# Meeting a Mixed-Charge Surface on CutA

How does a small protein hold on to a surface that offers acids, bases, aromatic rings and bare backbone, all within a few steps of one another? A greasy patch could be covered with greasy side chains. Here a charge that suits one corner may be repelled at the next, and every polar group that gets buried needs a partner.

The surface belongs to CutA, the divalent-cation tolerance protein, and the binder is a minibinder of 68 residues. Every structure and every outcome below is computed; none is measured in an assay.

Target, CutA: MTLPAAVVVLCTAPDEATAQDLAAKVLSEKLAACATLLPGATSLYYWEGKLEQEYEVQMLLKSDVDKQQALLDCLKSHHPYQTPELLVLPVLHGDNDYLSWLNASLR

Starting binder: GPGKILNREEKFEKAGEVFARIMRRKFSEYEAALEAGDREEAERVFAEMEKAVENYLEYLAEIAAEEQ

A model of the two together, with the target as the first chain:
């Protein structure tokens, strides 16, 4: 039997406290195996013709295809943004020992 | 990203909308599993629906407890 394909979900938060709260919730519900939080991100984008700049925390949430929809649902419902960044990146390859740990952590 | 930070009332509104969407999708999955005769899948989806309700109610309580 093969392990479910791993994914990394990208999600940004307005501050570290929010990122930590979201991470704790998805980890406790076994929707993600690991949450890496990177403070100090600067997000630039155009909104209604104006260049916006925001300081955010980038979250990297390690999960798999069996859990990804529930993970997205949880993040979206608890996020303080109306439309948070929620992107799923497939993991092409990974170390077998790490992927086995990830699988076990999501059960 | 282009996200508006929500106040407490807006969080209640969004939580309800997202919850309704989640439940509608899970109901469809539950019905599909029953139609396919996949009892194990149907039981799994039903348990997920029960958990979704519990999580929703807990989150509403958290929002209600927030300072504004």
């Amino acid at each position: 039997m093969t392990l479910p394909a791993a994914v990394v979900v990208l999600c940004t938060a307005p501050d570290e406290a929010t990122a930590q709260d979201l991470a704790a919730k998805v980890l406790s519900e076994k929707l993600a195996a690991c949450a890496t939080l990177l403070p100090g991100a600067t997000s630039l984008y155009y909104w209604e013709g104006k260049l916006e700049q925001e300081y955010e925390v980038q979250m990297l949430l390690k999960s798999d295809v069996d859990k990804q929809q529930a993970l997205l649902d949880c993040l979206k419902s608890h996020h303080p943004y109306q439309t948070p960044e929620l992107l799923v990146l497939p993991v092409l390859h990974g170390d077998n020992d790490y992927l086995s740990w990830l699988n076990a952590s999501l059960r | 990203g282009p996200g508006k930070i929500l106040n407490r009332e807006e969080k209640f509104e969004k939580a309800g909308e997202v919850f309704a969407r989640i439940m509608r999708r899970k109901f469809s999955e539950y019905e599909a599993a029953l139609e396919a005769g996949d009892r194990e899948e149907a039981e799994r989806v039903f348990a997920e629906m029960e958990k979704a309700v519990e999580n929703y109610l807990e989150y509403l309580a958290e929002i209600a407890a927030e300072e504004q």

Look at the target first. Its strands present Tyr45, Trp47, Glu54 and Glu56. A loop runs from His79 through Pro80, Tyr81 and Gln82 to Pro84. Its helices add Lys25, Gln69, Asp73, Lys76, Ser77 and His78. The binder meets the strands and loop with its N-terminal segment, and the helices with two helices of its own. Each mutation below is made on the working design, meaning the best one so far.

## The N-terminal segment, by the strands and loop

What is the impact of Gly3 to Arg on the binding strength of this binder? Predicted binding strength increases, and Arg3 joins the working design. Glycine, with no side chain, makes only slight contact with the target's Glu54, Tyr81 and Thr83. Arg3 packs against Tyr45, Glu54, Glu56 and Tyr81 and forms a salt bridge with Glu56. Gly1 loses backbone hydrogen bonds to Tyr45 and Glu56 in the exchange. The likely reason for the net result is a positive charge placed beside two acids.

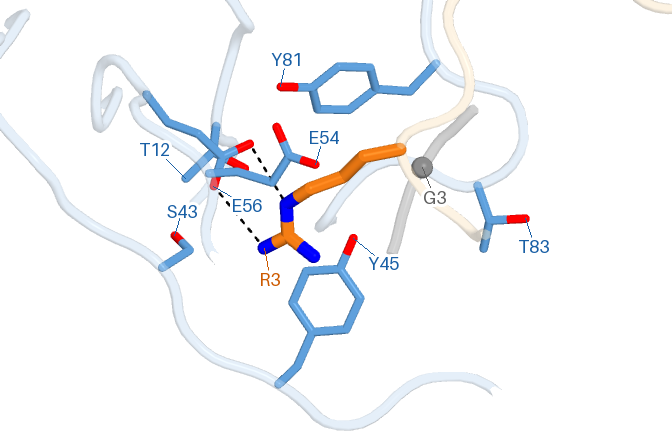
Gly3 to Arg in close-up, with the old side chain in gray, the new one in orange and target residues including Tyr45, Glu54, Glu56 and Tyr81 in blue. The close-ups each come from a single predicted structure, whose polar contacts are dashed; the text counts only contacts that most of the models share.

Next door, would Ile5 to Leu together with Leu6 to Glu be a gain or a loss for binding to the target? A large loss, by prediction, so both original residues stay. Ile5 packs on the target's Pro14 and Tyr81. Leu6 packs on Tyr81 and Gln82, and its backbone pairs with that of Pro80. The altered binder has no reliably modelled position on the target. Putting a charge where Leu6 lies against a ring is a plausible cause, but the two mutations are never separated.

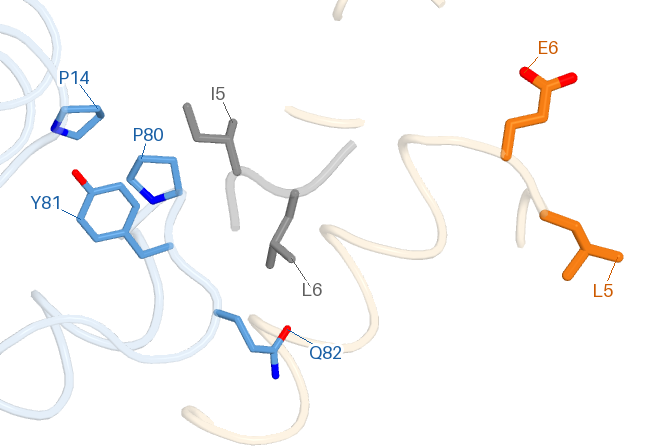
Ile5 to Leu and Leu6 to Glu, laid onto the earlier design's pose, near the target's Pro14, Pro80, Tyr81 and Gln82.

## The helices, by Ser77, His78 and Asp73

Quick sanity check on Tyr59 to Ala, in the binder's second helix: gain, loss, or wash? Loss, the model predicts, and Tyr59 stays. The tyrosine rests against the target's Ser77 and His78. Alanine is probably too small to fill that space, though the model gives no dependable picture of what replaces the contact.

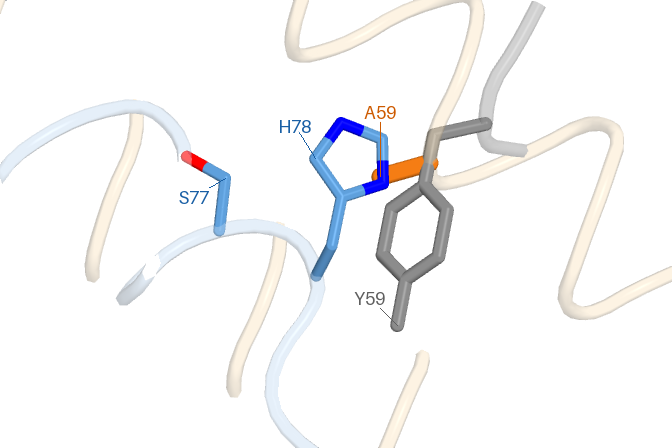
Tyr59 to Ala, shown with the target's Ser77 and His78.

What does Arg25 to Glu, in the first helix, do to the binding strength? It decreases, according to the prediction, and Arg25 is kept. This arginine packs on the target's Gln69 and forms a salt bridge with Asp73. Glutamate reverses the charge, so an acid would now face an acid. Repulsion is the natural inference, even though the new arrangement can't be modelled with confidence.

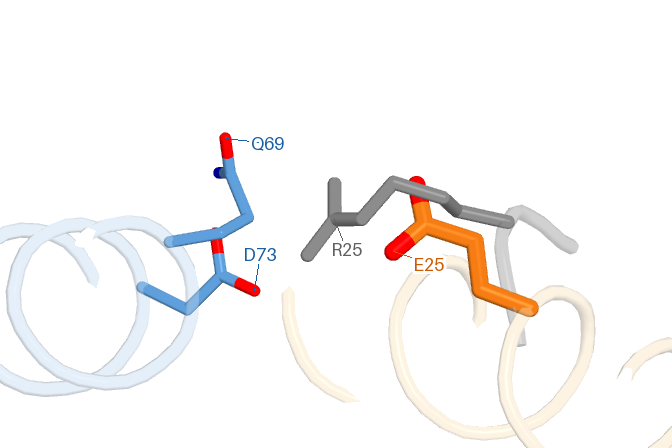
Arg25 to Glu, shown with the target's Gln69 and Asp73.

## The first helix, by Lys76 and the loop

Would Lys14 to Arg be a gain or a loss for binding to the target? A gain, in the model's estimate, and Arg14 is carried forward. The lysine side chain hydrogen-bonds to the backbone of the target's Lys76, His79 and Tyr81. Arginine does so with Lys76, Tyr81 and Gln82, and packs on Ser77 as well as Lys76. Charge is unchanged, so arginine's larger, flatter end group, with more places to hydrogen-bond, may be what helps. Nearby, Pro2 gains contacts with Gln82 and Thr83, and Ile5 with Pro80.

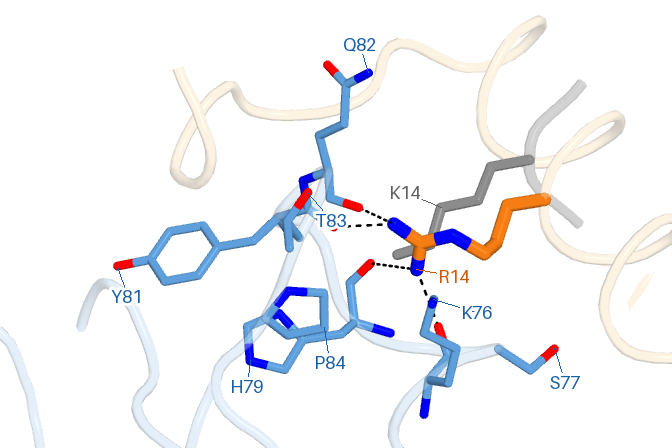
Lys14 to Arg, shown with target residues including Lys76, Ser77, His79, Tyr81 and Gln82.

Now a quick sanity check on Arg14 to Gln: gain, loss, or wash? Loss, and a large one as predicted; Arg14 stays. Glutamine is polar and can still hydrogen-bond, but it is shorter and uncharged. That probably leaves it unable to serve the same stretch of target backbone, and no trustworthy placement emerges for it.

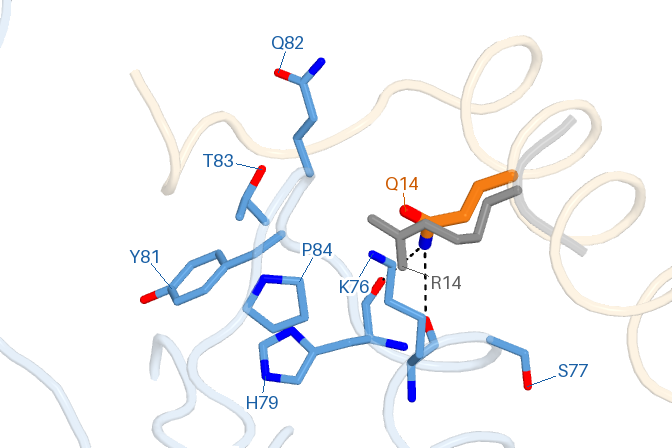
Arg14 to Gln, shown with target residues including Lys76, Ser77, Tyr81 and Gln82.

What is the impact of changing two arginines at once, Arg14 to Ile and Arg25 to Ile? Predicted binding strength decreases greatly, and both arginines remain. Arg14 supplies hydrogen bonds to the target's backbone, and Arg25 the salt bridge with Asp73. Isoleucine can offer neither from its side chain, which is a fair explanation for the pair. How much each position contributes can't be read from this design.

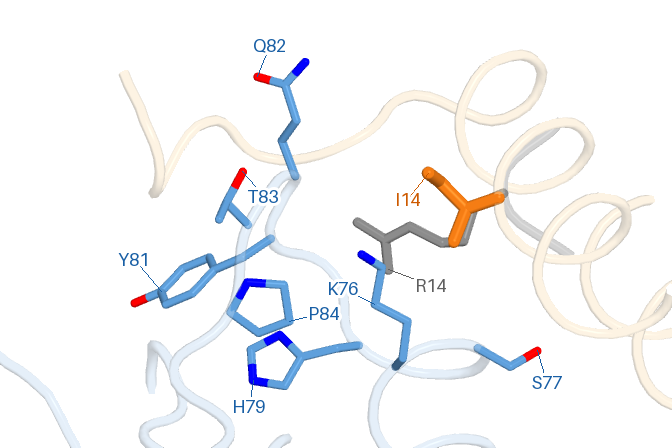
The Arg14 to Ile mutation, shown with target residues including Lys76, Ser77, Tyr81 and Gln82.

## The second helix, by His78, and a loop position

Back to position 59. Would Tyr59 to Arg be a gain or a loss for binding to the target? A gain, the prediction says, and Arg59 enters the working design. Tyrosine's side chain hydrogen-bonds to the backbone of the target's Ser77 and packs on Ser77 and His78. Arginine keeps the hydrogen bond and the packing on His78. Glu62 of the binder also gains a hydrogen bond to His78. Arginine is long and polar enough to do most of tyrosine's work, but the contacts don't fully explain why it does better.

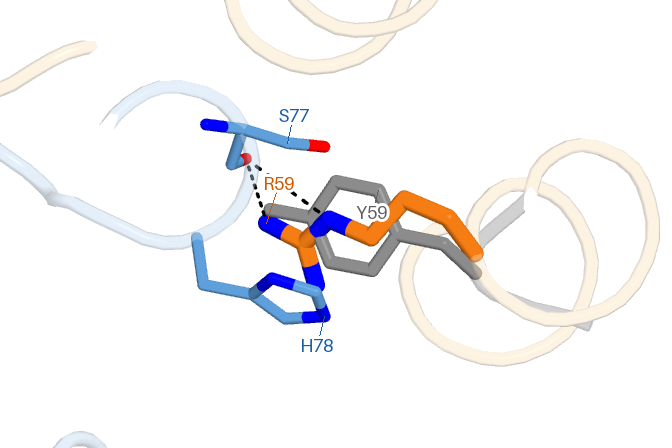
Tyr59 to Arg, shown with the target's Ser77 and His78.

Quick sanity check on Asn7 to Thr, in the loop before the first helix: gain, loss, or wash? A wash, by prediction, and Asn7 stays. Neither residue has a lasting contact with the target, so swapping one small polar side chain for another gives the interface little to notice.

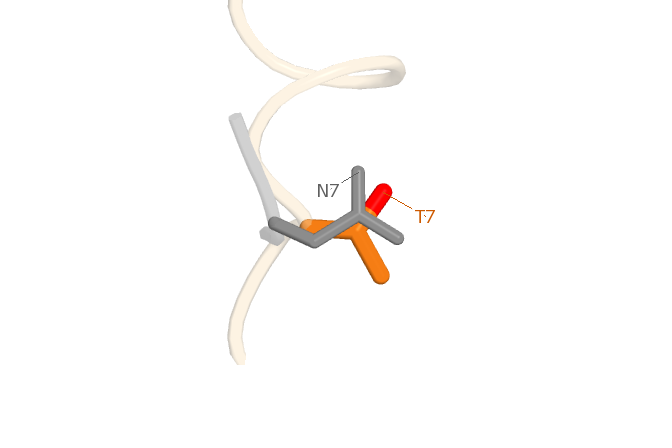
Asn7 to Thr, with no target residue close enough to be drawn.

## Charge pairs across both helices

What happens to the binding strength with Arg25 to Tyr and Glu58 to Leu together? It decreases, the model predicts, and neither mutation is kept. Arg25 pairs with the target's Asp73, and Glu58 with the target's Lys25. Tyr25 and Leu58 hold no steady contact. The binder's Arg21 steps in, packing on Gln69 and bridging to Asp73, yet that doesn't rescue the design. Nothing replaces Glu58's salt bridge, which may be part of the cost, but the two changes are not told apart.

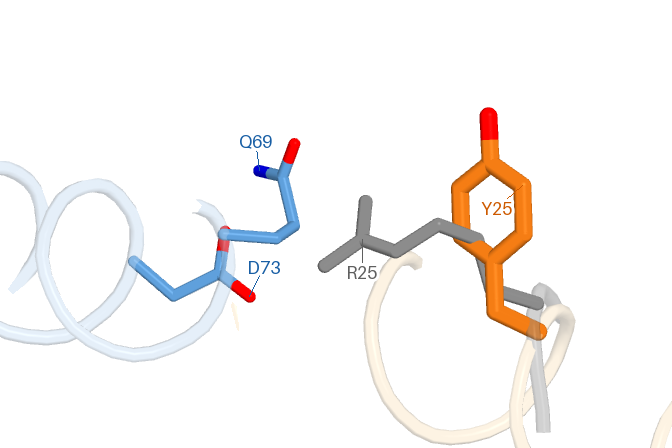
The Arg25 to Tyr mutation, shown with the target's Gln69 and Asp73.

Would Ile5 to Val with Glu62 to Ala be a gain or a loss for binding to the target? A loss, as computed, so Ile5 and Glu62 stay. Valine is one carbon shorter than isoleucine and only grazes the target's Pro80 and Tyr81. Alanine gives up Glu62's salt bridge with Lys25 and its hydrogen bond to His78. Closer packing of Arg3 on Glu56 doesn't make up for this. Lost packing and lost charge pairing are both reasonable suspects, and this design can't choose between them.

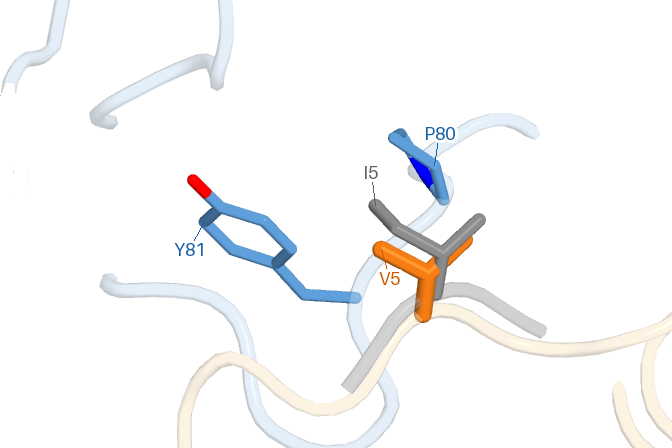
The Ile5 to Val mutation, shown with the target's Pro80 and Tyr81.

Quick sanity check on Leu57 to Lys, in the second helix: gain, loss, or wash? A wash, in the prediction, and Leu57 is retained. Neither side chain has a steady contact with the target, so even a new charge seems to matter little here.

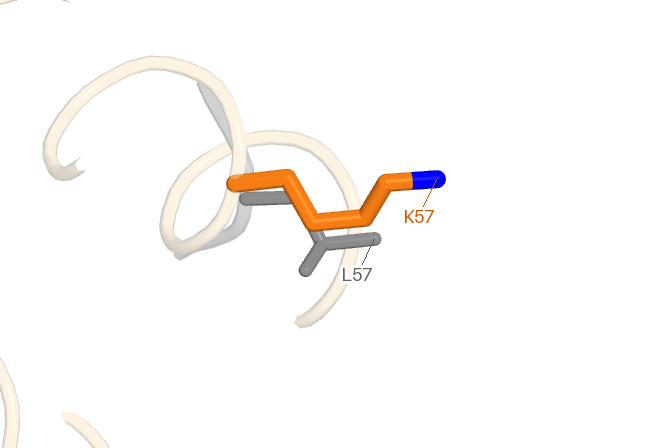
Leu57 to Lys, with no target residue close enough to be drawn.

What is the impact of Arg14 to Trp combined with Glu62 to Lys? Predicted binding strength decreases severely, and both original residues are kept. Tryptophan is large but carries no charge, and it can't reproduce arginine's several hydrogen bonds to the target's backbone. Lys62 would put a positive charge near the target's Lys25, where Glu62 makes a salt bridge. Either could be to blame, and no firm pose exists to settle it.

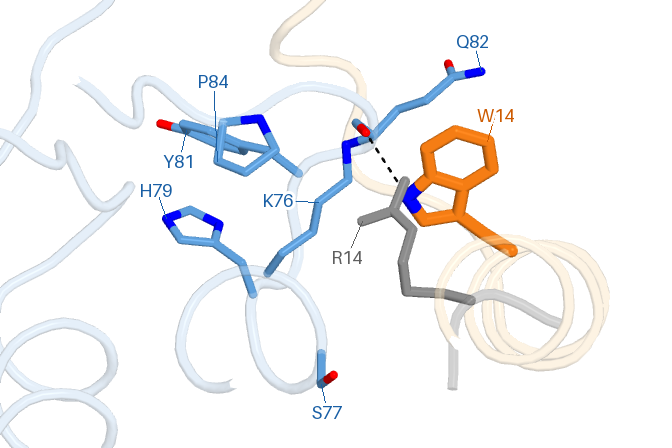
The Arg14 to Trp mutation, shown with target residues including Lys76, Ser77, Tyr81 and Gln82.

Would Arg39 to Glu, at the second helix, be a gain or a loss for binding to the target? Neither one, the model suggests, and Arg39 stays. The charge flips completely, but the position has no steady target contact before or after, so there is little for it to disturb.

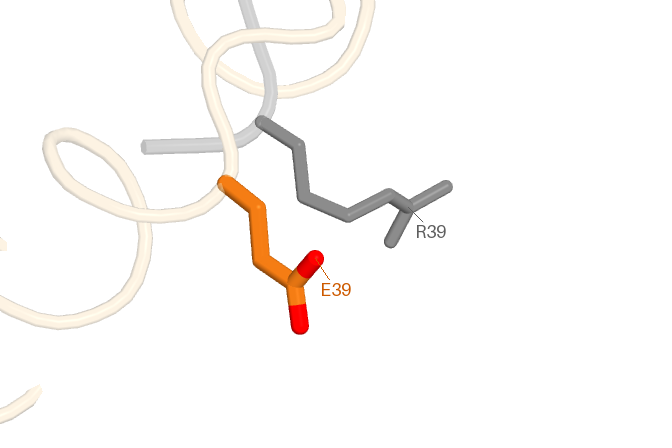
Arg39 to Glu, with no target residue close enough to be drawn.

## The N-terminal segment again, and the second helix

Quick sanity check on Lys4 to Arg plus Arg21 to Asn: gain, loss, or wash? Gain, by prediction, and both mutations join the working design. Position 4 keeps its backbone pairing with the target's Gln82, and Arg4 adds a side-chain hydrogen bond to the same residue. Arg21 sits close to the target's Lys76, like charge near like; Asn21 removes that charge and makes no steady contact. An added hydrogen bond and eased repulsion would both fit, but the credit can't be divided.

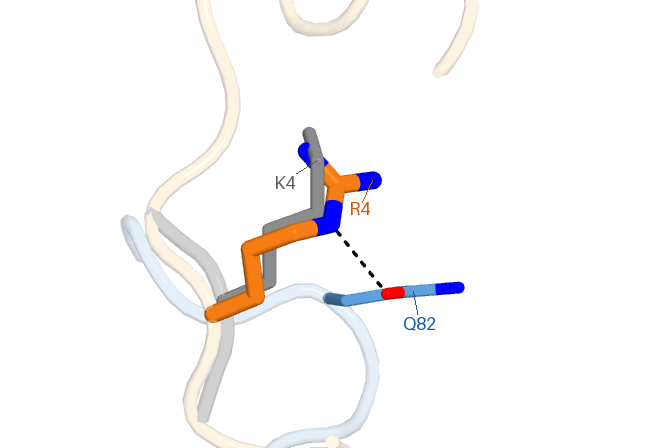
The Lys4 to Arg mutation, shown with the target's Gln82.

What do Pro2 to Gln and Arg3 to Trp, made together, do to the binding strength? It decreases drastically in the prediction, and neither goes forward. Trp3 still packs on the target's Tyr45, Glu54, Glu56 and Tyr81, and exchanges the salt bridge with Glu56 for a hydrogen bond. Pro2 packs on Tyr45, Trp47 and Thr83 and pairs through its backbone with Gln82 and Thr83; Gln2 keeps only a faint touch on Trp47. The heavier visible loss is at position 2, though that is a suspicion and not an isolated result.

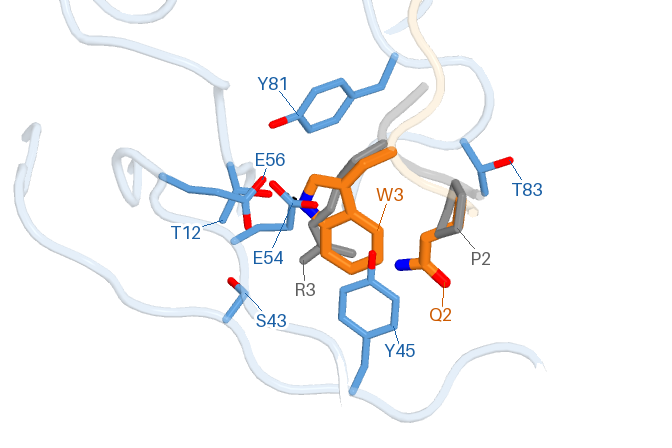
Pro2 to Gln and Arg3 to Trp, shown with target residues including Tyr45, Glu54, Glu56, Tyr81 and Thr83.

Would Glu54 to Arg, on the binder's second helix and not the target's Glu54, be a gain or a loss for binding? Neither one, as predicted, and the binder keeps its glutamate. The position has no steady contact with the target in either form, so reversing its charge appears to go unfelt.

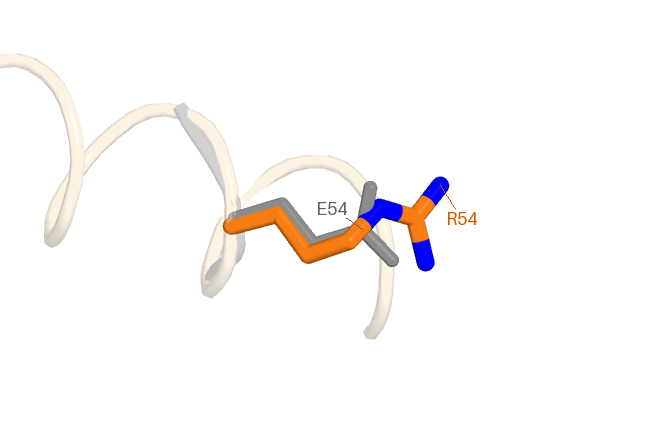
The binder's Glu54 to Arg, with no target residue close enough to be drawn.

The working design has changed since Leu57 was last examined. Quick sanity check on Leu57 to Lys in this new setting: gain, loss, or wash? A wash again, the model predicts, and Leu57 stays. The position still has no steady contact with the target, with leucine or with lysine.

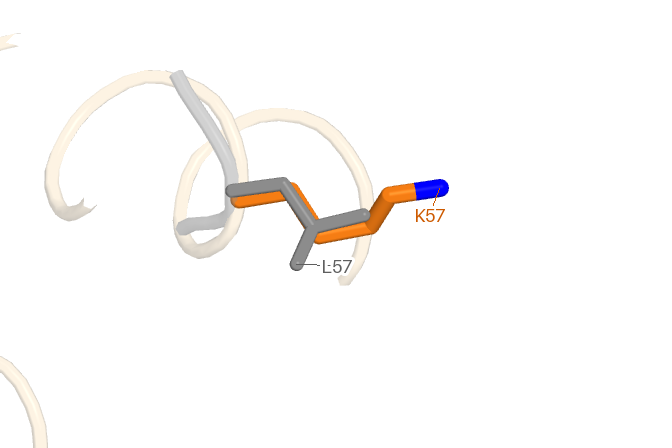
Leu57 to Lys in the later working design, with no target residue close enough to be drawn.

What is the impact of Arg3 to Lys on the binding strength? It decreases, according to the prediction, and Arg3 stays. Both residues are positively charged, yet Lys3 packs only on the target's Glu54 and Tyr81. It loses the contact with Tyr45 and the salt bridge with Glu56. Charge alone seems not to be enough here; arginine's broader end group probably matters too.

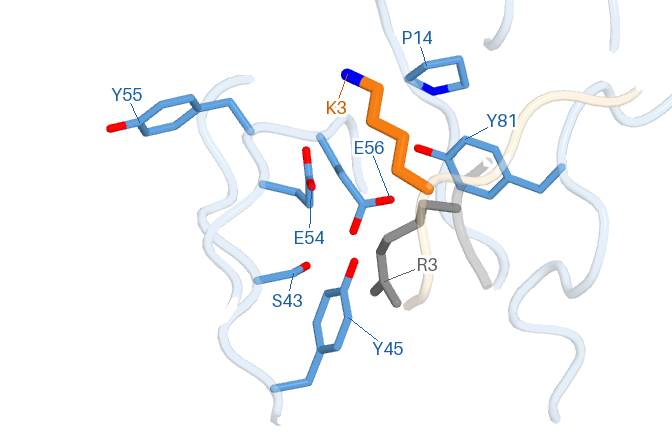
Arg3 to Lys, shown with target residues including Tyr45, Glu54, Glu56 and Tyr81.

## The whole interface

The best design overall carries Arg3, Arg4, Arg14, Asn21 and Arg59, and it is predicted to bind far more strongly than the starting binder. Its interface is modelled with confidence.

Final binder: GPRRILNREEKFERAGEVFANIMRRKFSEYEAALEAGDREEAERVFAEMEKAVENYLERLAEIAAEEQ

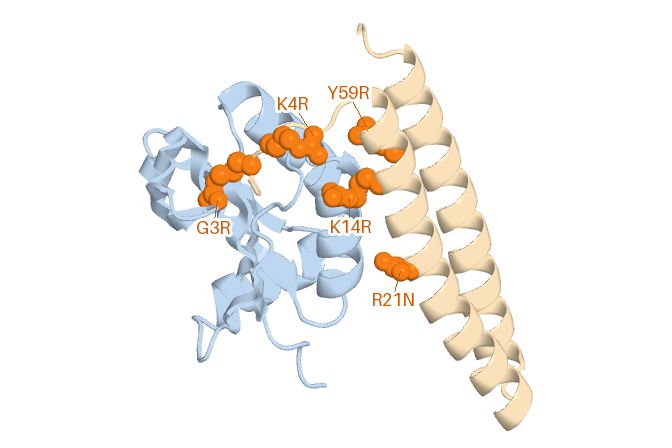
The whole final complex, with the target in pale blue, the binder in pale orange and the side chains that differ from the start as orange spheres.

So what does this target want from a binder? The predictions favor arginine at position 3, beside the target's Glu54 and Glu56, where lysine does less well. They favor arginine at position 14 too, reaching the backbone around Lys76 and Gln82. Lysine serves there less well, and glutamine fails badly; isoleucine and tryptophan also fail, but only alongside a second mutation.

At position 25 they favor a positive side chain facing Asp73, and glutamate there is a clear mistake by the model's reckoning. At position 59 they favor a side chain long enough to reach Ser77 and His78: arginine over tyrosine, and tyrosine over alanine. Glu58 and Glu62 both pair with the target's Lys25 and look worth keeping, though each is tested only in company.

The same caution covers Pro2, Ile5 and Leu6, whose packing against the strands and loop seems valuable, and the paired change to Arg4 and Asn21. What should be avoided is a charge facing its own kind, or a short or purely greasy side chain where the target's backbone needs a partner. Positions 7, 39, 54 and 57 of the binder touch nothing steadily, and the mutations tried there leave predicted binding about where it was.